# Designing a nanobody against a bacterial PTS EIIB domain

How can a binder cover exposed leucine and methionine side chains while also satisfying the serine hydroxyls, backbone groups and charges around them? Burying nonpolar surface is generally favorable, but a polar group that loses its water needs a new partner. This site on the target, a bacterial PTS EIIB type-2 domain-containing protein, poses that problem for a nanobody.

Target sequence: MKVSKIMCACGSGLGSSLMVEMNIQDVLKKMGIEGISVSHSTTSDVKPGAADLFVVGRDLADFIKDVPEEQIIVLQNIIDKNELEEKLREKNIEA

Starting nanobody: EVQLVESGGGLVQPGRSLTLSCAASGFSVSDSYLGWYRQAPGKQRELVAAIIRDFTEYADSVKGRFTISRDNAKNSIYLQMNSLRPEDTALYYCAAQEYGGSTFYWGQGTQVTVSS

This is the structural model for those sequences.
Amino acid sequence: MKVSKIMCACGSGLGSSLMVEMNIQDVLKKMGIEGISVSHSTTSDVKPGAADLFVVGRDLADFIKDVPEEQIIVLQNIIDKNELEEKLREKNIEA
Amino acid sequence: EVQLVESGGGLVQPGRSLTLSCAASGFSVSDSYLGWYRQAPGKQRELVAAIIRDFTEYADSVKGRFTISRDNAKNSIYLQMNSLRPEDTALYYCAAQEYGGSTFYWGQGTQVTVSS
């Protein structure tokens, strides 16, 4: 899928938008992909059109009803970088 | 070997202040994700404050009262806790993940008890 902007958001618990943003940037670099903007935000900013791909924790999945499923990654364990990498690769991202 | 060692916890009265410290070894704190987490009895562990480079993040319940900071020369991170409340009572953990690393590290925790 063609992606220019990725947005990540966390609600509560172990979630840190800073950590998820850092890990997305590192995984994209490992995949050899450049030119994608990665930002973090709050739950209220997760809306259709705000990004091409959304990466969210499990606690936020129920609040993202208007975004197509193909544009959402739900992390079951927000601190598991291997889960993040696996799910990012499954999207076949193109800058 | 990566280690995170917390210190500075204790018993304090409501309205008082504490400074928590976390000494890191086996990695550099300069480009790492660093966070303070807490777990109250019967509750799940939750993020309190995080820092990476110049960006900080705080739980809503502690904004304006707690401040996370990093000292690269001492390879340490701190949590300044002001205006402490009984609901801040918890075991506080230092946590870290290196840029480029795959492992999320936890300290053993330091107890903070806020009681009259």

All structures and outcomes here are computed, with each effect taken from a model's scoring of the interface and none confirmed by experiment. Residues are numbered sequentially along each chain, not by an antibody scheme.

The nanobody meets the target through its three variable loops, CDR1 to CDR3, and part of its framework. Each step alters the current lead, initially the starting design, and is compared with it.

## The nonpolar patch and its border

Step 1. What happens on changing the binder's tyrosine 33 to methionine in CDR1?

Prediction: The variant ranks far lower. Tyr33 hydrogen-bonds to target Ser16 and rests against Ser16, Met19 and Met22. Methionine has neither the ring nor the hydroxyl, which may explain the loss, but the model cannot place this variant reliably.

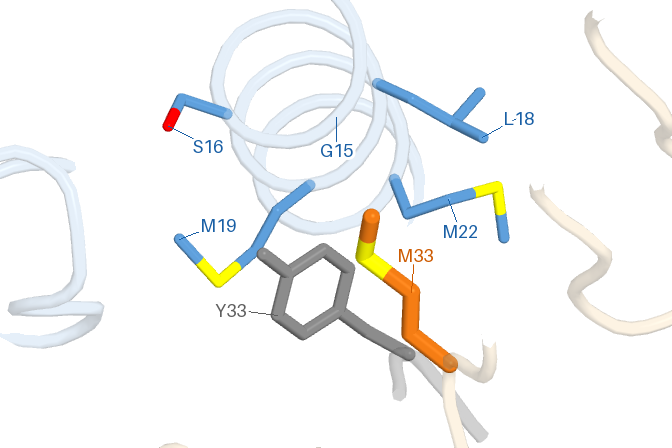
Tyrosine 33 to methionine, with the old side chain in gray, the new in orange, and target Gly15, Ser16, Leu18, Met19 and Met22 in blue. Only one of the repeated predictions is pictured each time, with dashes for its possible hydrogen bonds; the text follows the consensus of the predictions, so the two can differ.

Step 2. What follows from changing phenylalanine 104 to methionine in CDR3?

Prediction: Predicted binding is reduced. Phe104 touches both Met19 and Ile79 of the target, whereas methionine keeps only Met19. The broad ring seems better able to span them.

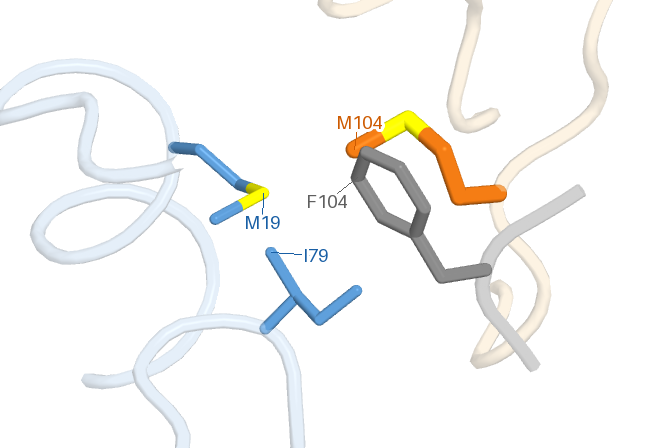
Phenylalanine 104 to methionine, beside target Met19 and Ile79.

Step 3. How does isoleucine 52 to valine fare in CDR2?

Prediction: Predicted binding is essentially unchanged. Valine, one carbon smaller, keeps target Leu18 but loses Met22, apparently at little cost. The starting design remains the current lead.

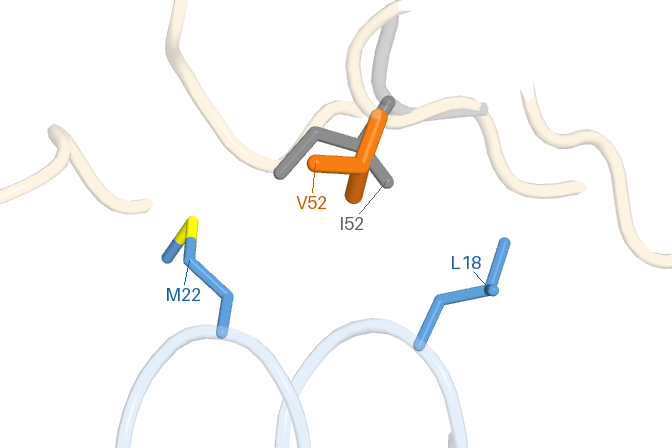
Isoleucine 52 to valine, beside target Leu18 and Met22.

Step 4. What comes of pairing serine 28 to threonine in CDR1 with phenylalanine 55 to arginine in CDR2?

Prediction: The pair is predicted to improve binding, and both substitutions enter the current lead. Arg55 retains phenylalanine's contact with target Leu18 and adds a salt bridge to Glu21, although binder Tyr99 loses touch with target Asp26. Position 28 has no steady contact before or after. The salt bridge is the likeliest cause, but neither substitution is tested alone.

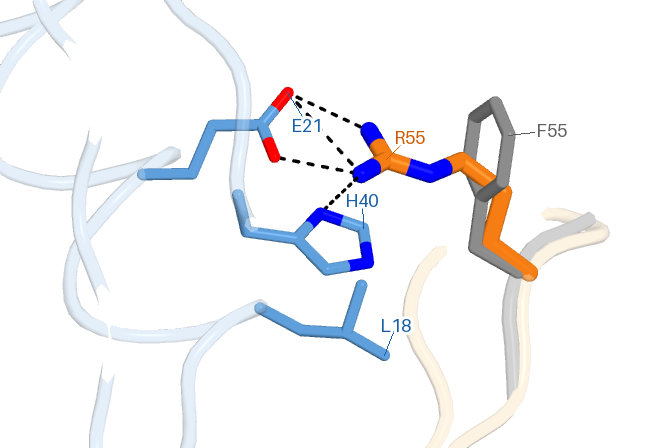
Phenylalanine 55 to arginine, with target Leu18, Glu21 and His40.

Step 5. What is the effect of threonine 56 to tyrosine in CDR2?

Prediction: The variant ranks about the same and is not kept. Either side chain only grazes target Leu18. Binder Tyr33 gains a contact with that leucine, without evident benefit.

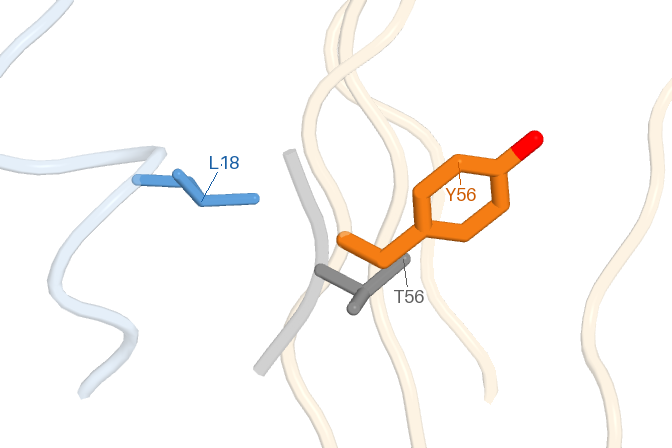
Threonine 56 to tyrosine, near target Leu18.

## The CDR1 and CDR3 loops

Step 6. How does the binder respond to tyrosine 33 to histidine together with serine 102 to glycine in CDR3?

Prediction: Predicted binding is greatly reduced. The modelled complex is too uncertain for new contacts to be read. Ser102 only brushes target Lys81 and Asn82, so suspicion falls on replacing Tyr33, which engages target Ser16, Met19 and Met22. A more flexible loop at glycine could also contribute.

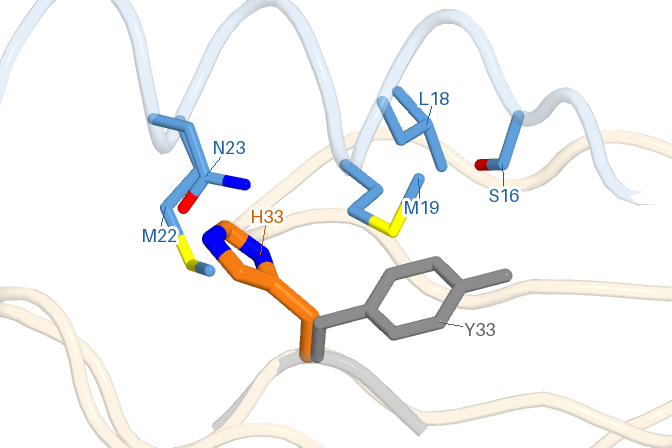
Tyrosine 33 to histidine, overlaid on the earlier design's pose, with target Ser16, Leu18, Met19, Met22 and Asn23.

Step 7. What does phenylalanine 104 to glycine do in CDR3?

Prediction: It is predicted to weaken binding severely. Glycine removes the whole side chain that lies against target Met19 and Ile79, and no dependable pose emerges. Together with the smaller loss for methionine, this suggests that the position needs nonpolar bulk.

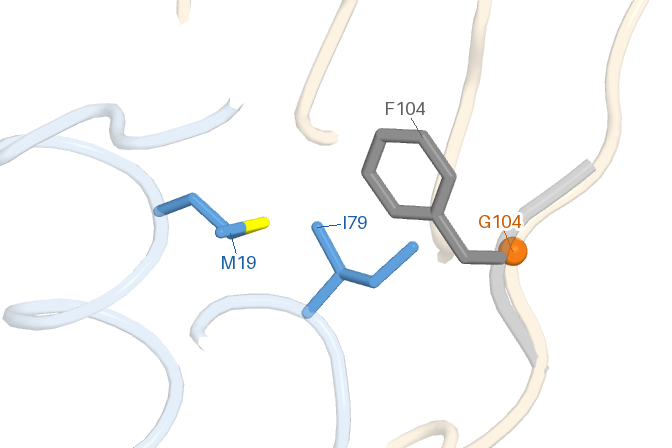
Phenylalanine 104 to glycine, overlaid on the earlier design's pose, with target Met19 and Ile79.

Step 8. Where does valine 29 to phenylalanine in CDR1 rank?

Prediction: It ranks about level with the current lead, and valine stays. Neither residue makes lasting contact with the target, so the ring presumably has nothing there to cover.

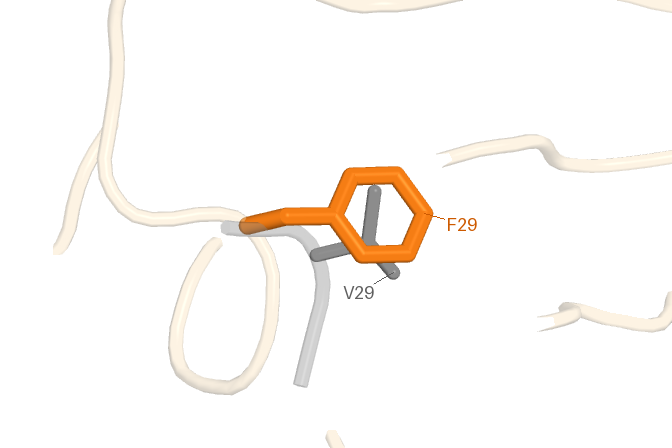
Valine 29 to phenylalanine, with no target residue close enough to draw.

Step 9. What results from glycine 100 to arginine in CDR3?

Prediction: Predicted binding is about the same, so glycine is retained. Gly100 lies at the fringe of target Asp26 and Lys81. Arginine settles against Asp26 and forms a salt bridge with it, but also approaches the target's positive Lys29. Attraction and repulsion may cancel.

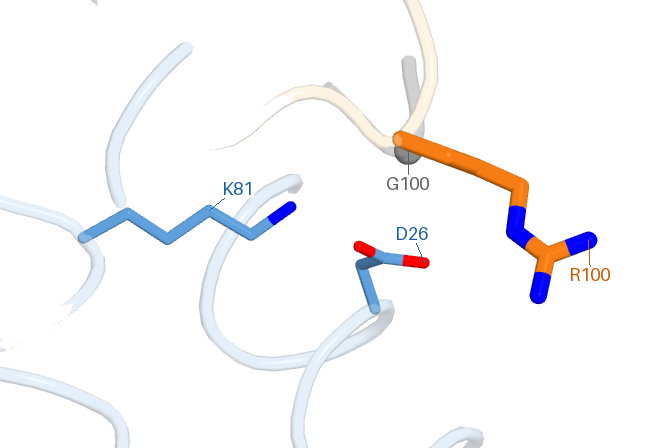
Glycine 100 to arginine, with target Asp26 and Lys81.

## Around the start of the target helix

Step 10. How does glutamate 57 to glutamine fare in CDR2?

Prediction: The substitution is predicted to impair binding. Glu57 fits against target Ser16, Ser17 and Leu18, hydrogen-bonding to Ser16 and to the backbone of the other two. Glutamine keeps these bonds and adds one to Ser17, yet packs only against Leu18. The missing charge may matter, since backbone NH groups at the start of a helix suit a negative partner.

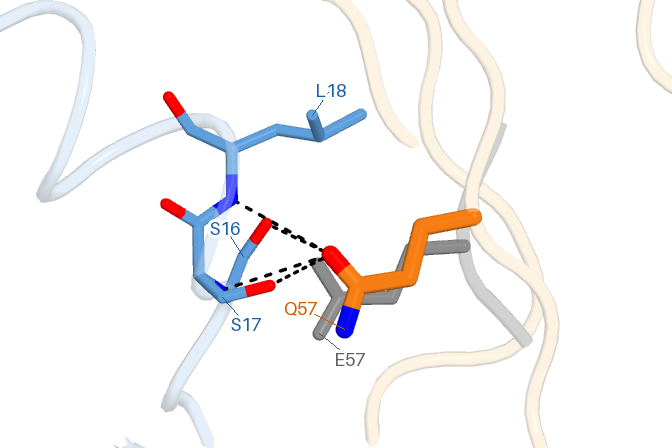
Glutamate 57 to glutamine, with target Ser16, Ser17 and Leu18.

Step 11. What about the binder's glutamate 57 to aspartate?

Prediction: This variant is inferior by the score. Aspartate still touches target Leu18 but loses the hydrogen bonds to Ser16 and the helix backbone. It carries the same charge on a shorter chain, so reach appears to matter too.

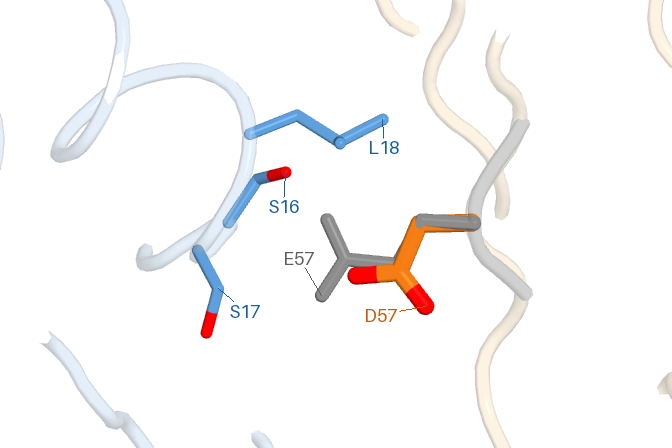
Glutamate 57 to aspartate, with target Ser16, Ser17 and Leu18.

Step 12. What is the effect of isoleucine 52 to leucine in CDR2?

Prediction: Predicted binding is improved, and Leu52 joins the current lead. Both isomers contact target Leu18 and Met22. Binder Tyr33 gains contact with Leu18, but it does so in step 5 without benefit. Leucine's branching may fit better, though the contacts alone do not explain the gain.

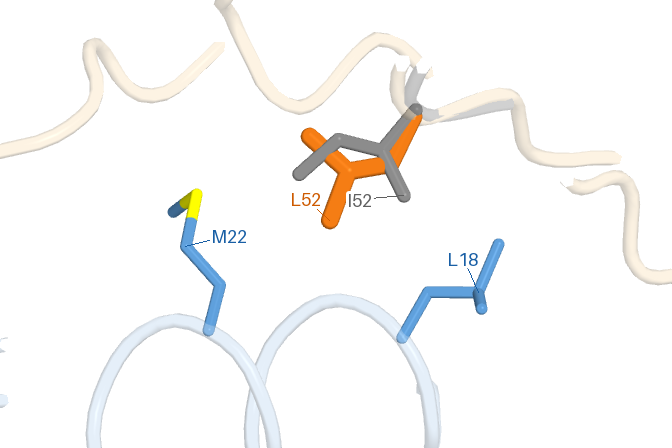
Isoleucine 52 to leucine, beside target Leu18 and Met22.

Step 13. What happens when the binder combines glutamate 57 to glutamine with glycine 100 to lysine?

Prediction: The combination ranks lower. Gln57 preserves the hydrogen bonds to target Ser16 and the helix backbone, but no longer packs against Ser16 or Ser17. Lys100 brings positive charge near target Lys29 without forming a salt bridge. Both could contribute, and glutamine alone is already unfavorable in step 10. A new hydrogen bond from binder Tyr37 to the backbone of target Leu14 does not compensate.

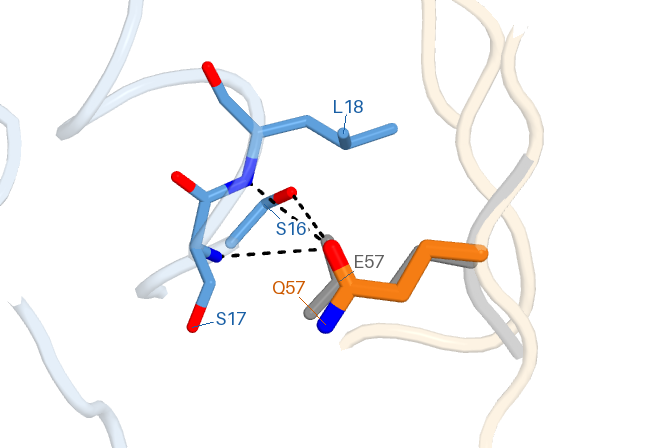
Glutamate 57 to glutamine, beside target Ser16, Ser17 and Leu18.

Step 14. Where does tyrosine 33 to arginine in CDR1 rank?

Prediction: It ranks far below the current lead. Tyr33 now touches target Leu18 as well as Ser16, Met19 and Met22. A charged group probably suits these largely nonpolar surroundings poorly, although the variant yields no trustworthy structure to check.

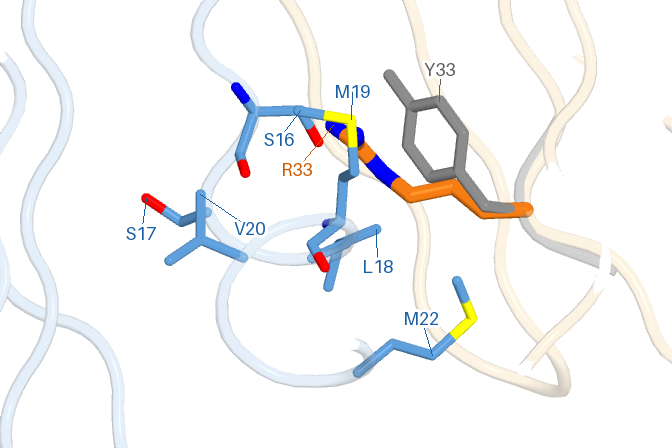
Tyrosine 33 to arginine, overlaid on the earlier design's pose, with target Ser16 through Val20 and Met22.

Step 15. What follows from threonine 56 to tyrosine plus glutamate 57 to serine in CDR2?

Prediction: The pair is predicted to weaken binding. Position 56 still only skims target Leu18. Ser57 touches that leucine but makes none of glutamate's hydrogen bonds. Since Tyr56 alone is neutral in step 5, the short, uncharged serine is the more probable cause.

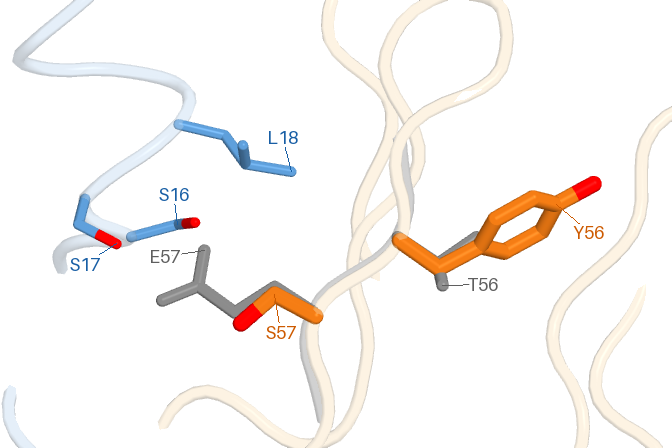
Glutamate 57 to serine and threonine 56 to tyrosine, with target Ser16, Ser17 and Leu18.

Step 16. What does alanine 50 to methionine do in CDR2?

Prediction: Predicted binding is sharply reduced. Ala50 makes only glancing contact with target Ser16 and Leu18, and the methionine variant cannot be positioned with confidence. The longer side chain may crowd a space that fits little more than a methyl group.

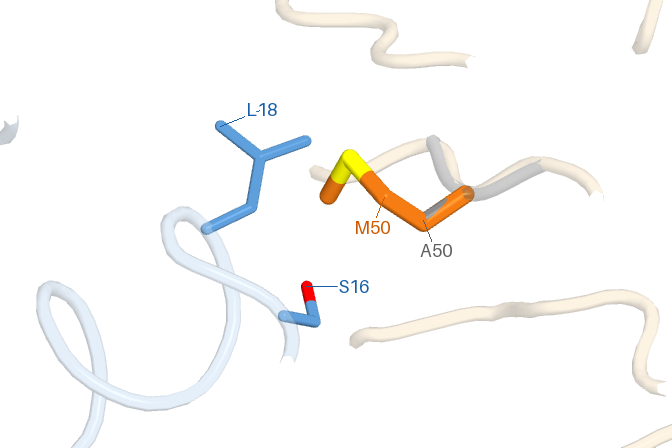
Alanine 50 to methionine, overlaid on the earlier design's pose, with target Ser16 and Leu18.

## The polar edges of the site

Step 17. How does serine 102 to tyrosine fare in CDR3?

Prediction: It is predicted to strengthen binding, and Tyr102 is carried into the current lead. Serine hardly reaches target Lys81 and Asn82, whereas tyrosine lies against Lys81 and Glu85 and hydrogen-bonds to Glu85. Nearby, binder Tyr99 regains target Asp26, and the backbone of binder Gly100 hydrogen-bonds to target Lys30. The ring seems to supply both surface and reach, perhaps settling the whole loop.

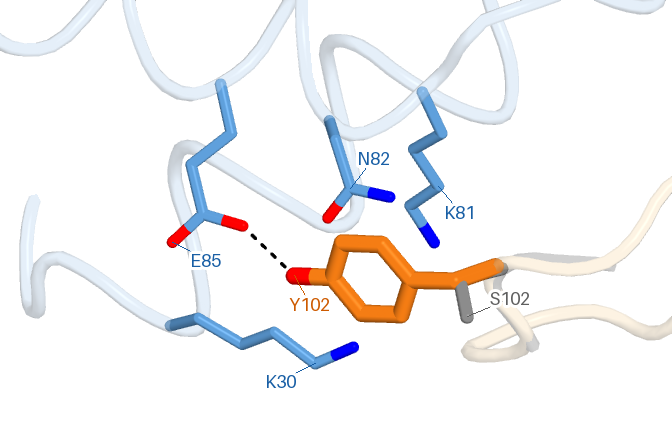
Serine 102 to tyrosine, with target Lys30, Lys81, Asn82 and Glu85.

Step 18. What results from glutamate 57 to histidine in CDR2?

Prediction: The variant is far inferior by the score. Histidine keeps only the packing against target Leu18 and loses glutamate's hydrogen bonds. Binder Tyr33 also loses its bond to target Ser16, and binder Glu46 its contact with target Gly13, although binder Tyr37 gains a hydrogen bond to the backbone of target Leu14. The ring appears to disturb its neighbors, which may explain the size of the drop.

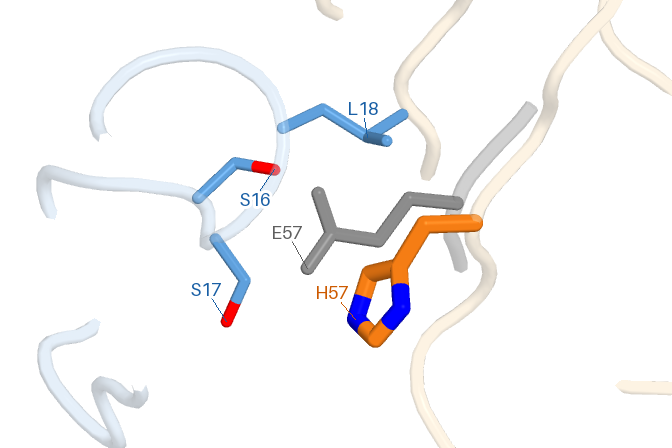
Glutamate 57 to histidine, with target Ser16, Ser17 and Leu18.

Step 19. How does the binder respond to arginine 55 to glycine together with tyrosine 102 to phenylalanine?

Prediction: The pair is predicted to impair binding greatly. No reliable complex is obtained, so the explanation rests on the old contacts. Glycine cannot reproduce arginine's packing against target Leu18 or its salt bridge to Glu21, and phenylalanine lacks the hydroxyl that bonds to target Glu85. Their shares of the loss cannot be separated.

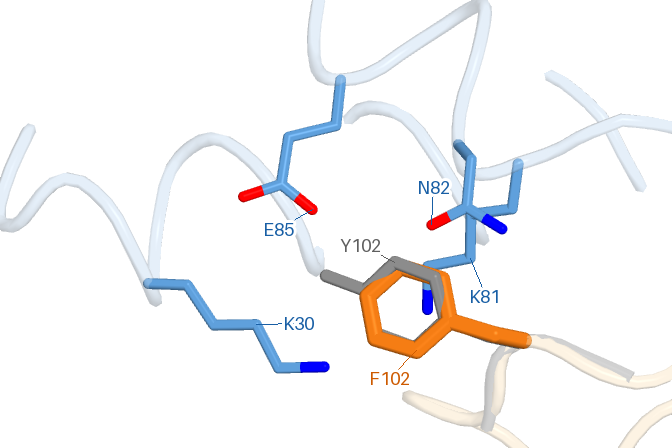
Tyrosine 102 to phenylalanine, overlaid on the earlier design's pose, with target Lys30, Lys81, Asn82 and Glu85.

## The whole interface

The best design is the one from step 17, which ranks far higher than the start and has a confidently predicted interface. It carries serine 28 to threonine, isoleucine 52 to leucine, phenylalanine 55 to arginine and serine 102 to tyrosine.

Final nanobody: EVQLVESGGGLVQPGRSLTLSCAASGFTVSDSYLGWYRQAPGKQRELVAAILRDRTEYADSVKGRFTISRDNAKNSIYLQMNSLRPEDTALYYCAAQEYGGYTFYWGQGTQVTVSS

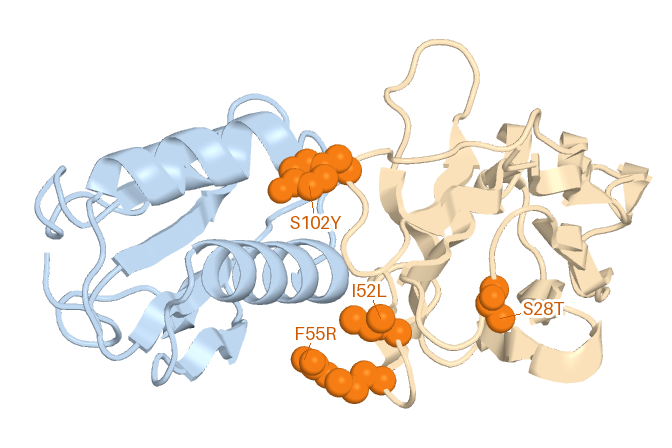
The final complex, with the target in pale blue, the binder in pale orange and the side chains that differ from the start as orange spheres.

Over the target's Leu18, Met19, Met22 and Ile79, the predictions favor well-fitted rings and nonpolar side chains: binder Leu52, Phe104 and Tyr33, which also hydrogen-bonds to target Ser16. At the start of the target helix they favor glutamate at binder position 57, apparently for both its length and its charge. At the edges they favor long side chains that combine packing with a polar bond: Tyr102 toward target Glu85 and, on the evidence of paired substitutions only, Arg55 toward target Glu21.

Other modelled contacts go untested. The binder's framework residues Tyr37, Arg45, Glu46, Leu47 and Trp106 hold the target loop from Gly13 to Ser16, while binder Gln97 and Tyr99 lie against target Met22.

The predictions disfavor losing the binder's Tyr33 or Phe104, shortening or neutralizing Glu57, and placing a bulky residue at position 50. A positive charge at binder position 100, close to target Lys29, brings no predicted gain, and neither do larger side chains at binder positions 29 and 56, which have little or no contact with the target.